The target is a phage tail assembly protein, possibly one domain of it, and the binder is a 75-residue minibinder.

Target sequence: MTTNTEKKIPTWLTLTDEGVTITLRYPTELNHVKTDKVVMRAPTVRDVRAAGAVSGGDAEKRELQLFSSLTEIPPGDLEGLKVVDYSRVQDGYFRMVEESEL

Starting binder sequence: SREMKALVKMMRKALDPLIAGNEADLSTMTRDEISDFVFYAYLKLNYLARQNGGLSERERKAKEAVEEIYKKHLQ

Computed backbone of the complex, before any changes:
């Protein structure tokens, strides 16, 4: 029996009309508030291009700038997330921009 | 955002061959689209590296190819 082992959307991710909400495994102080959920708005082409317009030496800094813009969380706070939670933020971004119509 | 989905579809069409060990076809892309592609490719490869604890050999070679595309078209 191999049916229904498939969860296409993780329990920590909620899709909304305007973006995604990401539940953190480790509640963290973001914007001086202990936070267990991060809201990331859907990027526009302008958002992506603004981050990509920086001179191209440091892709990690450009990624942090993009995510900071979409979440309204300072880049330094995003750097302070546990690895698993930062990975959830990344996953939320890519699920939002690469979502299949399956 | 249909514009964003169309852009991502174009960028995936260029990145997927690189990860598979083939060459990307950039011939239909403007300089701005190549810039969008390079940034998208870095984001995606960063994501894969964090998710998997590093890049596979093919993904590492794809990253090198993206760096060459950046140097050739955008510097």
């Amino acid at each position: 029996m191999t049916t229904n082992t498939e969860k296409k959307i993780p329990t920590w991710l909620t899709l909304t009309d305007e973006g995604v909400t990401i539940t953190l495994r480790y509640p963290t102080e973001l914007n001086h508030v202990k936070t267990d959920k991060v809201v990331m708005r859907a990027p526009t082409v302008r958002d992506v291009r603004a981050a990509g317009a920086v001179s191209g030496g440091d892709a990690e800094k450009r990624e942090l700038q993009l995510f900071s813009s979409l979440t309204e969380i300072p880049p330094g706070d995003l750097e302070g997330l546990k690895v698993v939670d930062y990975s959830r933020v990344q996953d939320g971004y890519f699920r939002m921009v690469e979502e299949s119509e399956l | 955002s249909r514009e964003m989905k169309a852009l991502v579809k174009m960028m995936r069409k260029a990145l997927d061959p690189l990860i598979a060990g083939n060459e990307a076809d950039l011939s239909t892309m403007t300089r701005d689209e190549i810039s969008d592609f390079v940034f998208y490719a870095y984001l995606k490869l960063n994501y894969l590296a964090r998710q998997n604890g590093g890049l596979s050999e093919r993904e590492r070679k794809a990253k090198e190819a993206v760096e060459e595309i950046y140097k050739k078209h955008l510097q």

The structures here are predicted, and the binding outcomes are computed estimates drawn from those predicted interfaces; nothing has been measured.

## L18Q/T28N/T30S

The first variant put L18Q, near the end of helix 1, together with T28N and T30S in the loop before helix 2. It ranked far lower than the starting design, which stayed the running best. None of the three original side chains had a lasting contact with the target, and the variant gave no reliable pose in which to look for new ones. The contacts therefore cannot explain the drop, nor say which edit mattered.

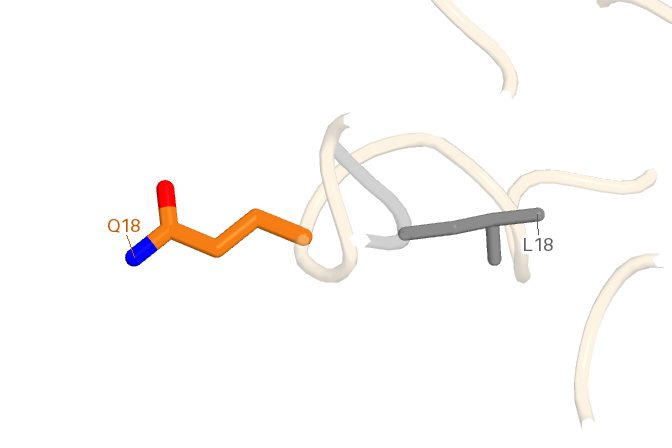
L18Q, with the variant laid onto the earlier design's pose, the old side chain in gray and the new one in orange; blue is kept for target residues, but none is close enough to be drawn. Only one of the repeated predictions is pictured each time, with dashes for its possible hydrogen bonds; the text goes by what most predictions agree on, which may be fewer bonds.

## Y47F/R50M

This variant made two edits toward the end of helix 2, Y47F and R50M, and was inferior by the score. The starting design was kept. Binder Y47 had rested against target Q90, D91 and F94 and hydrogen-bonded to D91. F47 still touched D91 and F94 but lost the hydrogen bond and Q90. Binder R50 had sat on target Y86, whereas M50 moved to S87. The pose shifted as well, with binder R12 gaining a salt bridge to target E98 and S35 gaining hydrogen bonds to R62. A likely reason for the decline is the lost hydroxyl of Y47, though R50M may have contributed.

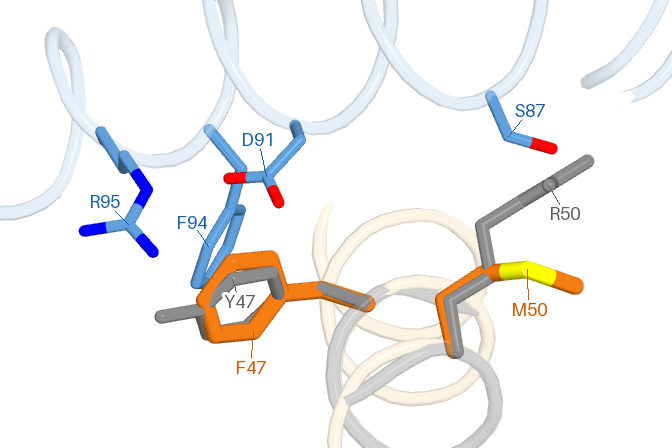
Y47F/R50M, with the old binder laid onto the new pose, near target S87, D91, F94 and R95.

## E3Q/F39Q

Here E3Q, at the start of helix 1, was paired with F39Q in helix 2. Predicted affinity decreased greatly, and the starting design remained the running best. Position 3 made only slight contact with target V45 before and after. At position 39 the change was larger: the phenylalanine had covered target V48, R62 and L66, while Q39 kept only R62 and formed a side-chain hydrogen bond to the backbone of G52. The probable cause is the swap of a large aromatic side chain for a polar one beside V48 and L66.

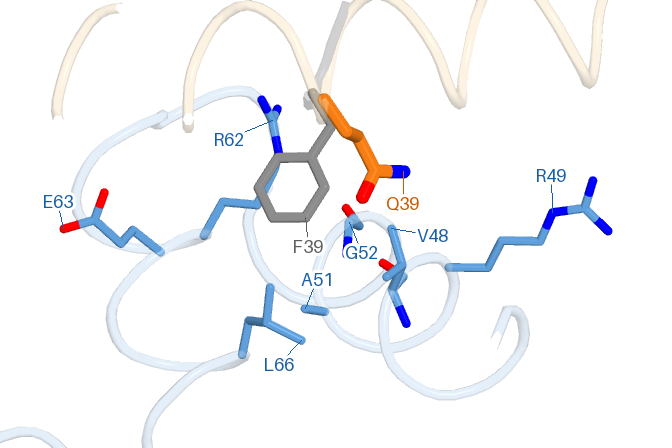
F39Q, with target V48, R49, A51, G52, R62, E63 and L66.

## M10K/L18Q/T28N

Two edits in helix 1, M10K and L18Q, were joined with T28N in the loop. The variant scored below the starting design, which was carried forward unchanged. None of the three positions held a lasting target contact before or after. The one recorded difference was elsewhere, where binder L7 lost its contact with target V45. That loss may have contributed, but the contacts do not show how the edits led to it.

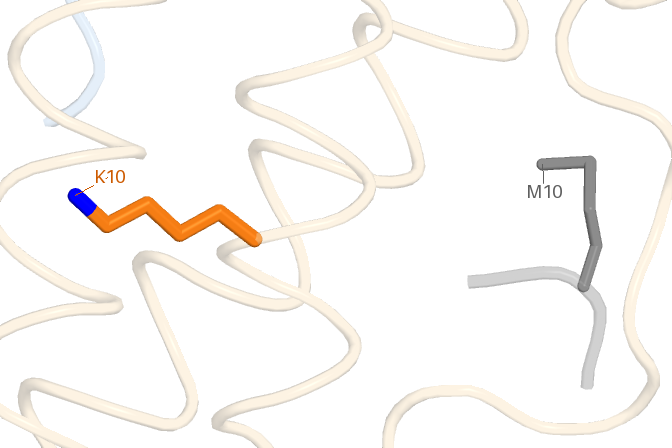
M10K, with the old binder laid onto the new pose; no target residue is close enough to be drawn.

## M4F/Y47L

M4F, near the start of helix 1, came with Y47L in helix 2, and the pair was predicted to be harmful. The starting design stayed in place. F4 kept target P43, T44 and V45 but exchanged V48 for V97. L47 still touched D91 and F94, yet lost Q90 and the hydrogen bond to D91. Binder D36 gained a salt bridge to target R62, while N46 lost its hydrogen bond to E63 and R12 its contact with E98. Leucine cannot hydrogen-bond through its side chain, which probably hurt next to D91; the share owed to M4F is unresolved.

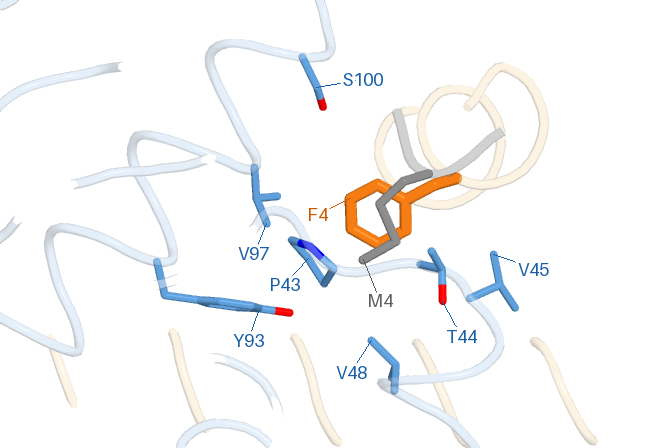
M4F, with target P43, T44, V45, V48, Y93, V97 and S100.

## Y42N/Y70T

The next variant joined Y42N, in helix 2, with Y70T, in helix 3. By the score it was inferior, so the starting design held its place. Binder Y42 lay against target A59, and N42 still did. Position 70 had no lasting contact in either model. The contact list thus hardly explains the result. One possibility is that the smaller, polar asparagine covered less of the surface around A59 than tyrosine had.

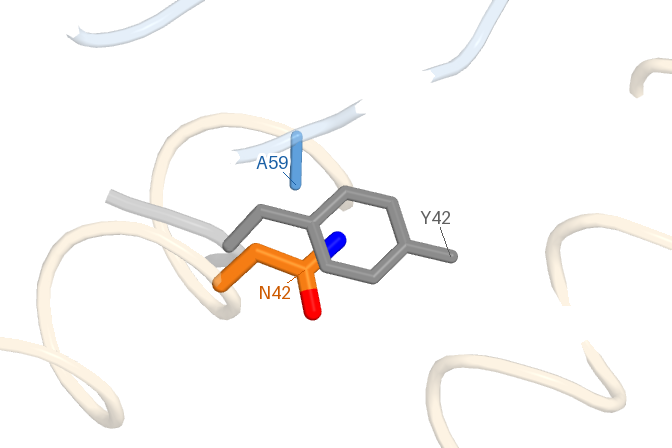
Y42N, with target A59.

## Y47V/R50L

With Y47V and R50L together in helix 2, the variant ranked far lower, and the starting design was retained. V47 touched only target Q90, losing both F94 and the hydrogen bond to D91. L50 made only slight contact with S87 and Q90, where R50 had rested on Y86. New polar contacts appeared, including a hydrogen bond from binder Q51 to D91 and a salt bridge from D36 to R62, but they did not rescue the prediction. Valine is probably too small to replace tyrosine here, and the loss of arginine's charge may have added to the harm.

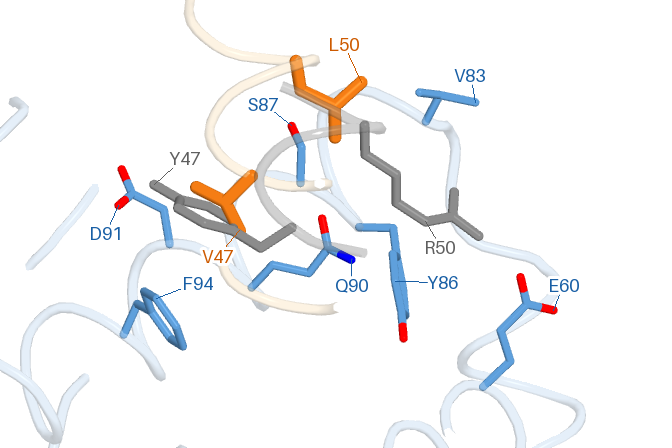
Y47V/R50L, with target E60, V83, Y86, S87, Q90, D91 and F94.

## Y42G/Y47M

Y42G and Y47M removed two tyrosines from helix 2. Predicted affinity decreased greatly, and the starting design went forward again. G42 had little more than a slight contact left with target A59. M47 kept Q90 and F94 but lost D91, including the hydrogen bond. Elsewhere, binder N46 lost its hydrogen bond to E63 and R12 its contact with E98. The loss of two aromatic, hydroxyl-bearing side chains is the likely reason, though their separate costs cannot be told apart.

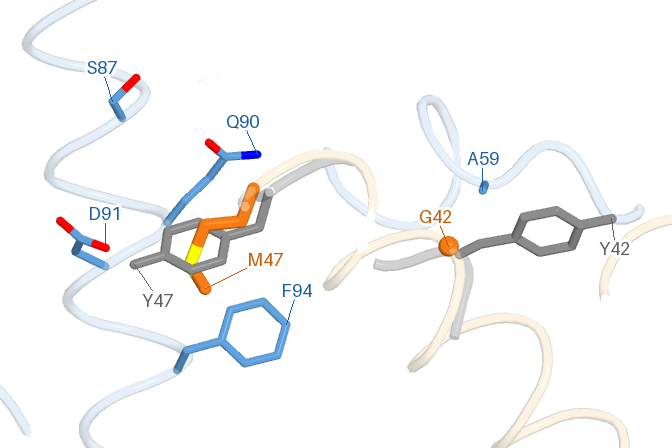
Y42G/Y47M, with target A59, S87, Q90, D91 and F94.

## F39W/L43W/K44M

Three helix 2 edits, F39W, L43W and K44M, were made at once, and the variant scored below the starting design, still the running best. W39 kept target R62 but traded V48 and L66 for G57 and A59. W43 held E63, Y93 and F94, and added Q90 and a hydrogen bond to E63. M44 touched F94 and E98 but could not keep lysine's salt bridge to E98. Added aromatic bulk and contacts were evidently not enough; losing a positive charge beside acidic E98 is one plausible cost.

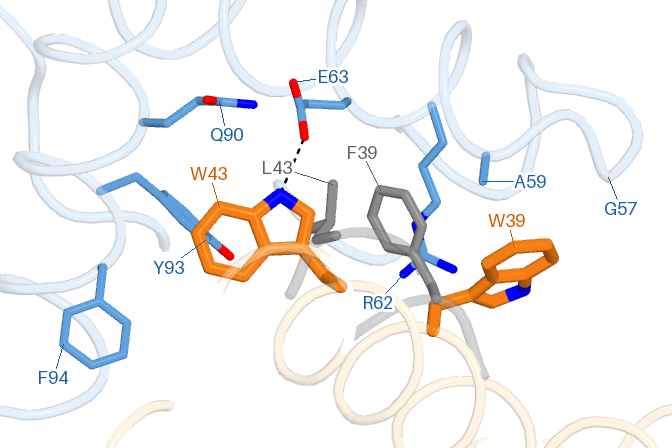
F39W/L43W, with target G57, A59, R62, E63, Q90, Y93 and F94.

## F39N/Y42W

This variant paired F39N with Y42W, one helical turn apart in helix 2. It was far inferior by the score, leaving the starting design in front. N39 kept only target R62, with a hydrogen bond, and gave up V48 and L66. W42 reached further than tyrosine had, touching G57 and R62 as well as A59. The wider reach of W42 did not offset the rest. As with F39Q, a polar side chain at 39 probably suits V48 and L66 poorly.

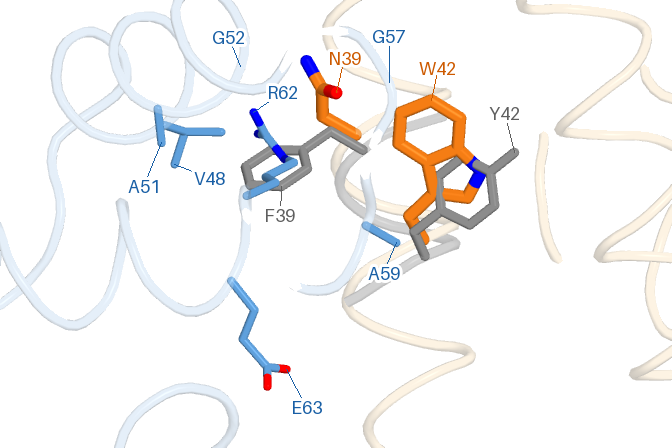
F39N/Y42W, with target V48, A51, G52, G57, A59, R62 and E63.

## F39D/K44M

F39D and K44M, both in helix 2, were predicted to be strongly harmful together. The starting design was kept. The variant gave no trustworthy pose, so its new contacts cannot be read. In the starting design, F39 covered target V48, R62 and L66, while K44 touched F94 and formed a salt bridge with E98. A plausible reason is that the edits put a charge beside V48 and L66 and removed a useful one beside E98.

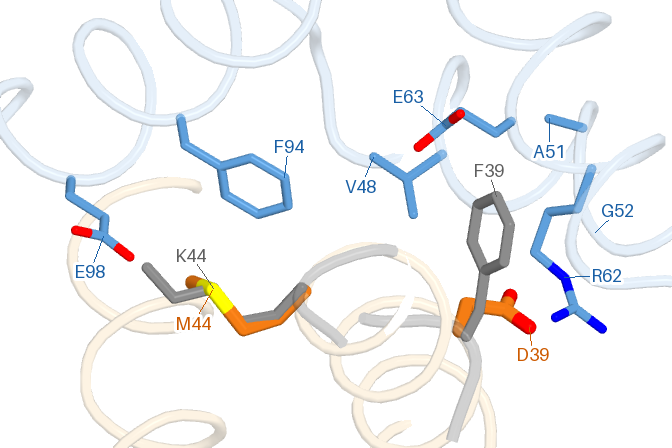
F39D/K44M, with target V48, A51, G52, R62, E63, F94 and E98.

## F39I/Y47L/R50N

Three more helix 2 edits, F39I, Y47L and R50N, produced a variant that ranked far lower, and the starting design stayed. I39 kept target V48 and R62 but lost L66. L47 held Q90, D91 and F94 without the hydrogen bond to D91. N50 left Y86 and hydrogen-bonded to Q90. Binder M4 also lost V48, and N46 its hydrogen bond to E63. The smaller, non-aromatic I39 and the missing hydroxyl at 47 probably both cost something, but the trial cannot divide the blame.

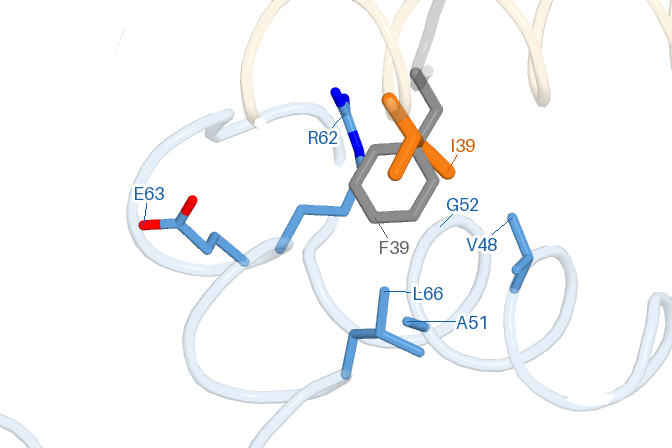
F39I, with target V48, A51, G52, R62, E63 and L66.

## M10K/P17V/A41G

M10K and P17V in helix 1 were combined with A41G in helix 2. This variant was superior by the score and became the running best, so all three edits were carried forward. None of these positions had a lasting target contact before or after, and no contact elsewhere was recorded as changing. The interface therefore does not explain the gain, and no single edit can be credited. M10K had also appeared in a losing combination, so its effect may depend on its partners.

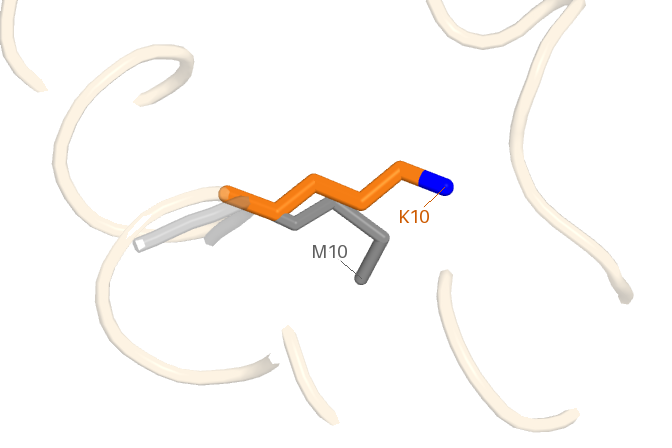
M10K, with no target residue close enough to be drawn.

## K5R/D36S/F39L

Built on the new running best, this variant carried K5R in helix 1 and D36S and F39L in helix 2. Its predicted affinity decreased greatly, and the running best did not change. R5 made a firmer contact with target S100. S36, however, lost the salt bridge to R49 and kept only slight contact with V48 and R49. L39 held V48 and gained A51 but lost R62, E63 and L66. Removing a negative charge beside R49 probably hurt, as may have replacing the aromatic ring at 39.

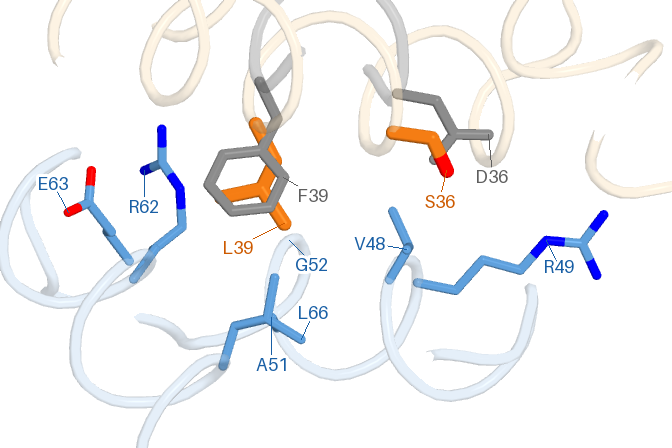
D36S/F39L, with target V48, R49, A51, G52, R62, E63 and L66.

## L18Q/T28N/L45F

L18Q in helix 1 and T28N in the loop came with L45F in helix 2. The variant ranked higher, and its three edits joined the running best. None of the changed positions had a lasting target contact. Instead, binder K5 gained side-chain hydrogen bonds to the backbone of target M96, V97 and L102, which may account for part of the gain. How the edits brought this about is unclear. L18Q and T28N had twice been in losing combinations on the starting design, so their value seems to depend on context.

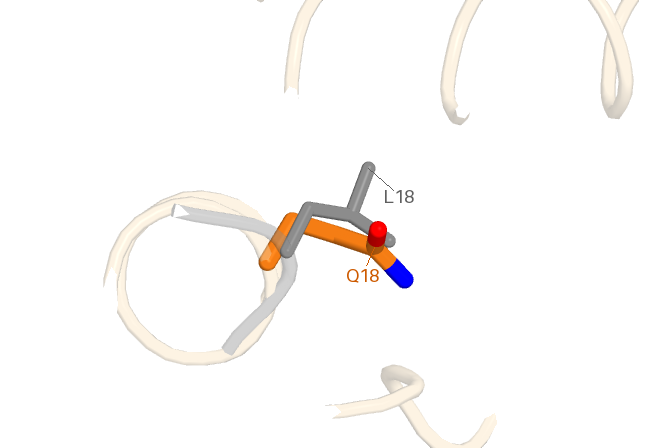
L18Q, with no target residue close enough to be drawn.

## S35Q/Y40N/L43W

All in helix 2, S35Q, Y40N and L43W made a variant that scored far below the running best, which was left as it was. No dependable pose emerged, so the new contacts are unknown. Before the edits, S35 lightly touched target R62, Y40 lay on F94 and hydrogen-bonded to E98, and L43 contacted E63, Y93 and F94. Losing the aromatic ring of Y40 beside F94 is a reasonable suspect, but the other edits could be equally responsible.

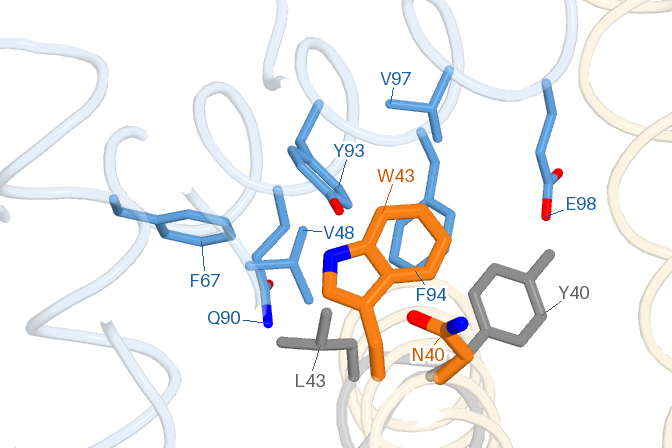
Y40N/L43W, with the variant laid onto the earlier design's pose, near target V48, F67, Q90, Y93, F94, V97 and E98.

## D32F/R58K

D32F, at the start of helix 2, was joined with R58K in helix 3. Predicted affinity increased, and both edits were added to the running best. F32 rested on target R49, as D32 had, while position 58 touched nothing lasting on the target. Nearby, binder S35 gained a side-chain hydrogen bond to R62, D36 a salt bridge to R62, and F39 a contact with A59. K5 lost its hydrogen bonds to the target backbone. An aromatic ring can sit well against an arginine, which may have helped, but R58K was not tested apart.

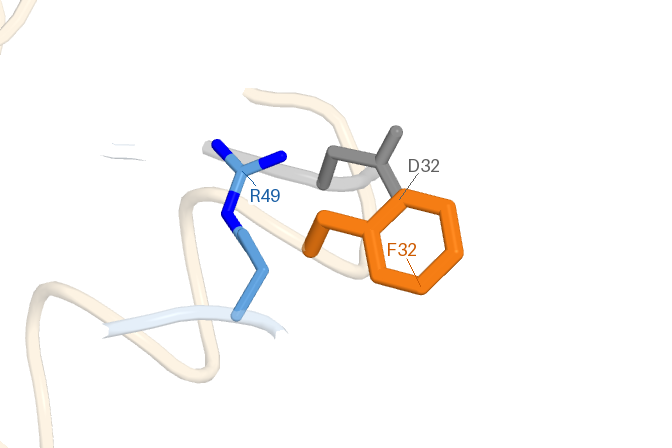
D32F, with target R49.

## The overall best

The D32F/R58K variant finished as the overall best, carrying M10K/P17V/A41G, L18Q/T28N/L45F and D32F/R58K together. It is predicted to be far superior to the starting design, with a confidently modelled interface.

Final binder sequence: SREMKALVKKMRKALDVQIAGNEADLSNMTRFEISDFVFYGYLKFNYLARQNGGLSEKERKAKEAVEEIYKKHLQ

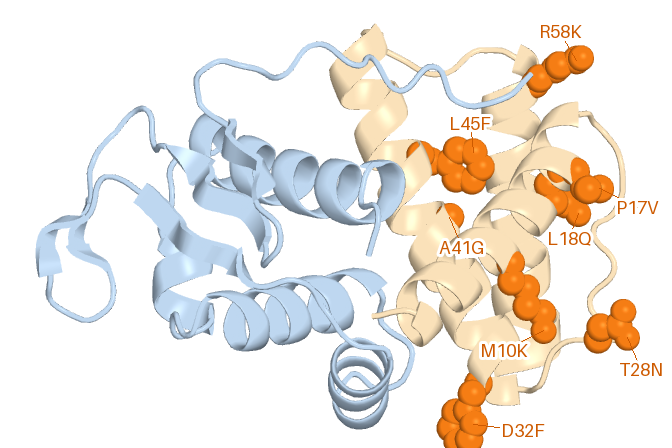
The whole final complex, with the target in pale blue, the binder in pale orange and the side chains that differ from the start shown as orange spheres.

## What this target wants from a binder

The predictions favor a binder whose second helix carries most of the interface, supported by the first. Position 39 is best kept as phenylalanine, against target V48, R62 and L66. Glutamine, asparagine, aspartate, isoleucine, leucine and tryptophan all appeared there in losing variants, though always with other edits. Position 47 favors tyrosine, beside D91 and F94: phenylalanine, leucine, valine and methionine each lost its hydrogen bond to D91, again in combinations.

Charge should complement the target. An acid at 36 suits R49 and R62, and positive side chains at 12, 44 and 50 suit the acidic patch of D91 and E98. Uncharged replacements at 44 and 50 appeared only in losing variants, but never alone. An aromatic side chain at 32, against R49, looks promising.

Tyrosine at 40 and 42, leucine at 43 and methionine at 4 are also safer left alone, since every variant that changed them ranked lower, although none isolated the effect. Tryptophan at 42 or 43 added contacts without a predicted gain.

Away from the interface, edits are not automatically harmless. M10K, L18Q and T28N appeared in both losing and winning combinations, so such changes are best judged in the background where they will be used. The things to avoid are small or polar side chains at 39, the loss of tyrosine at 47, and the removal of charges that pair with the target.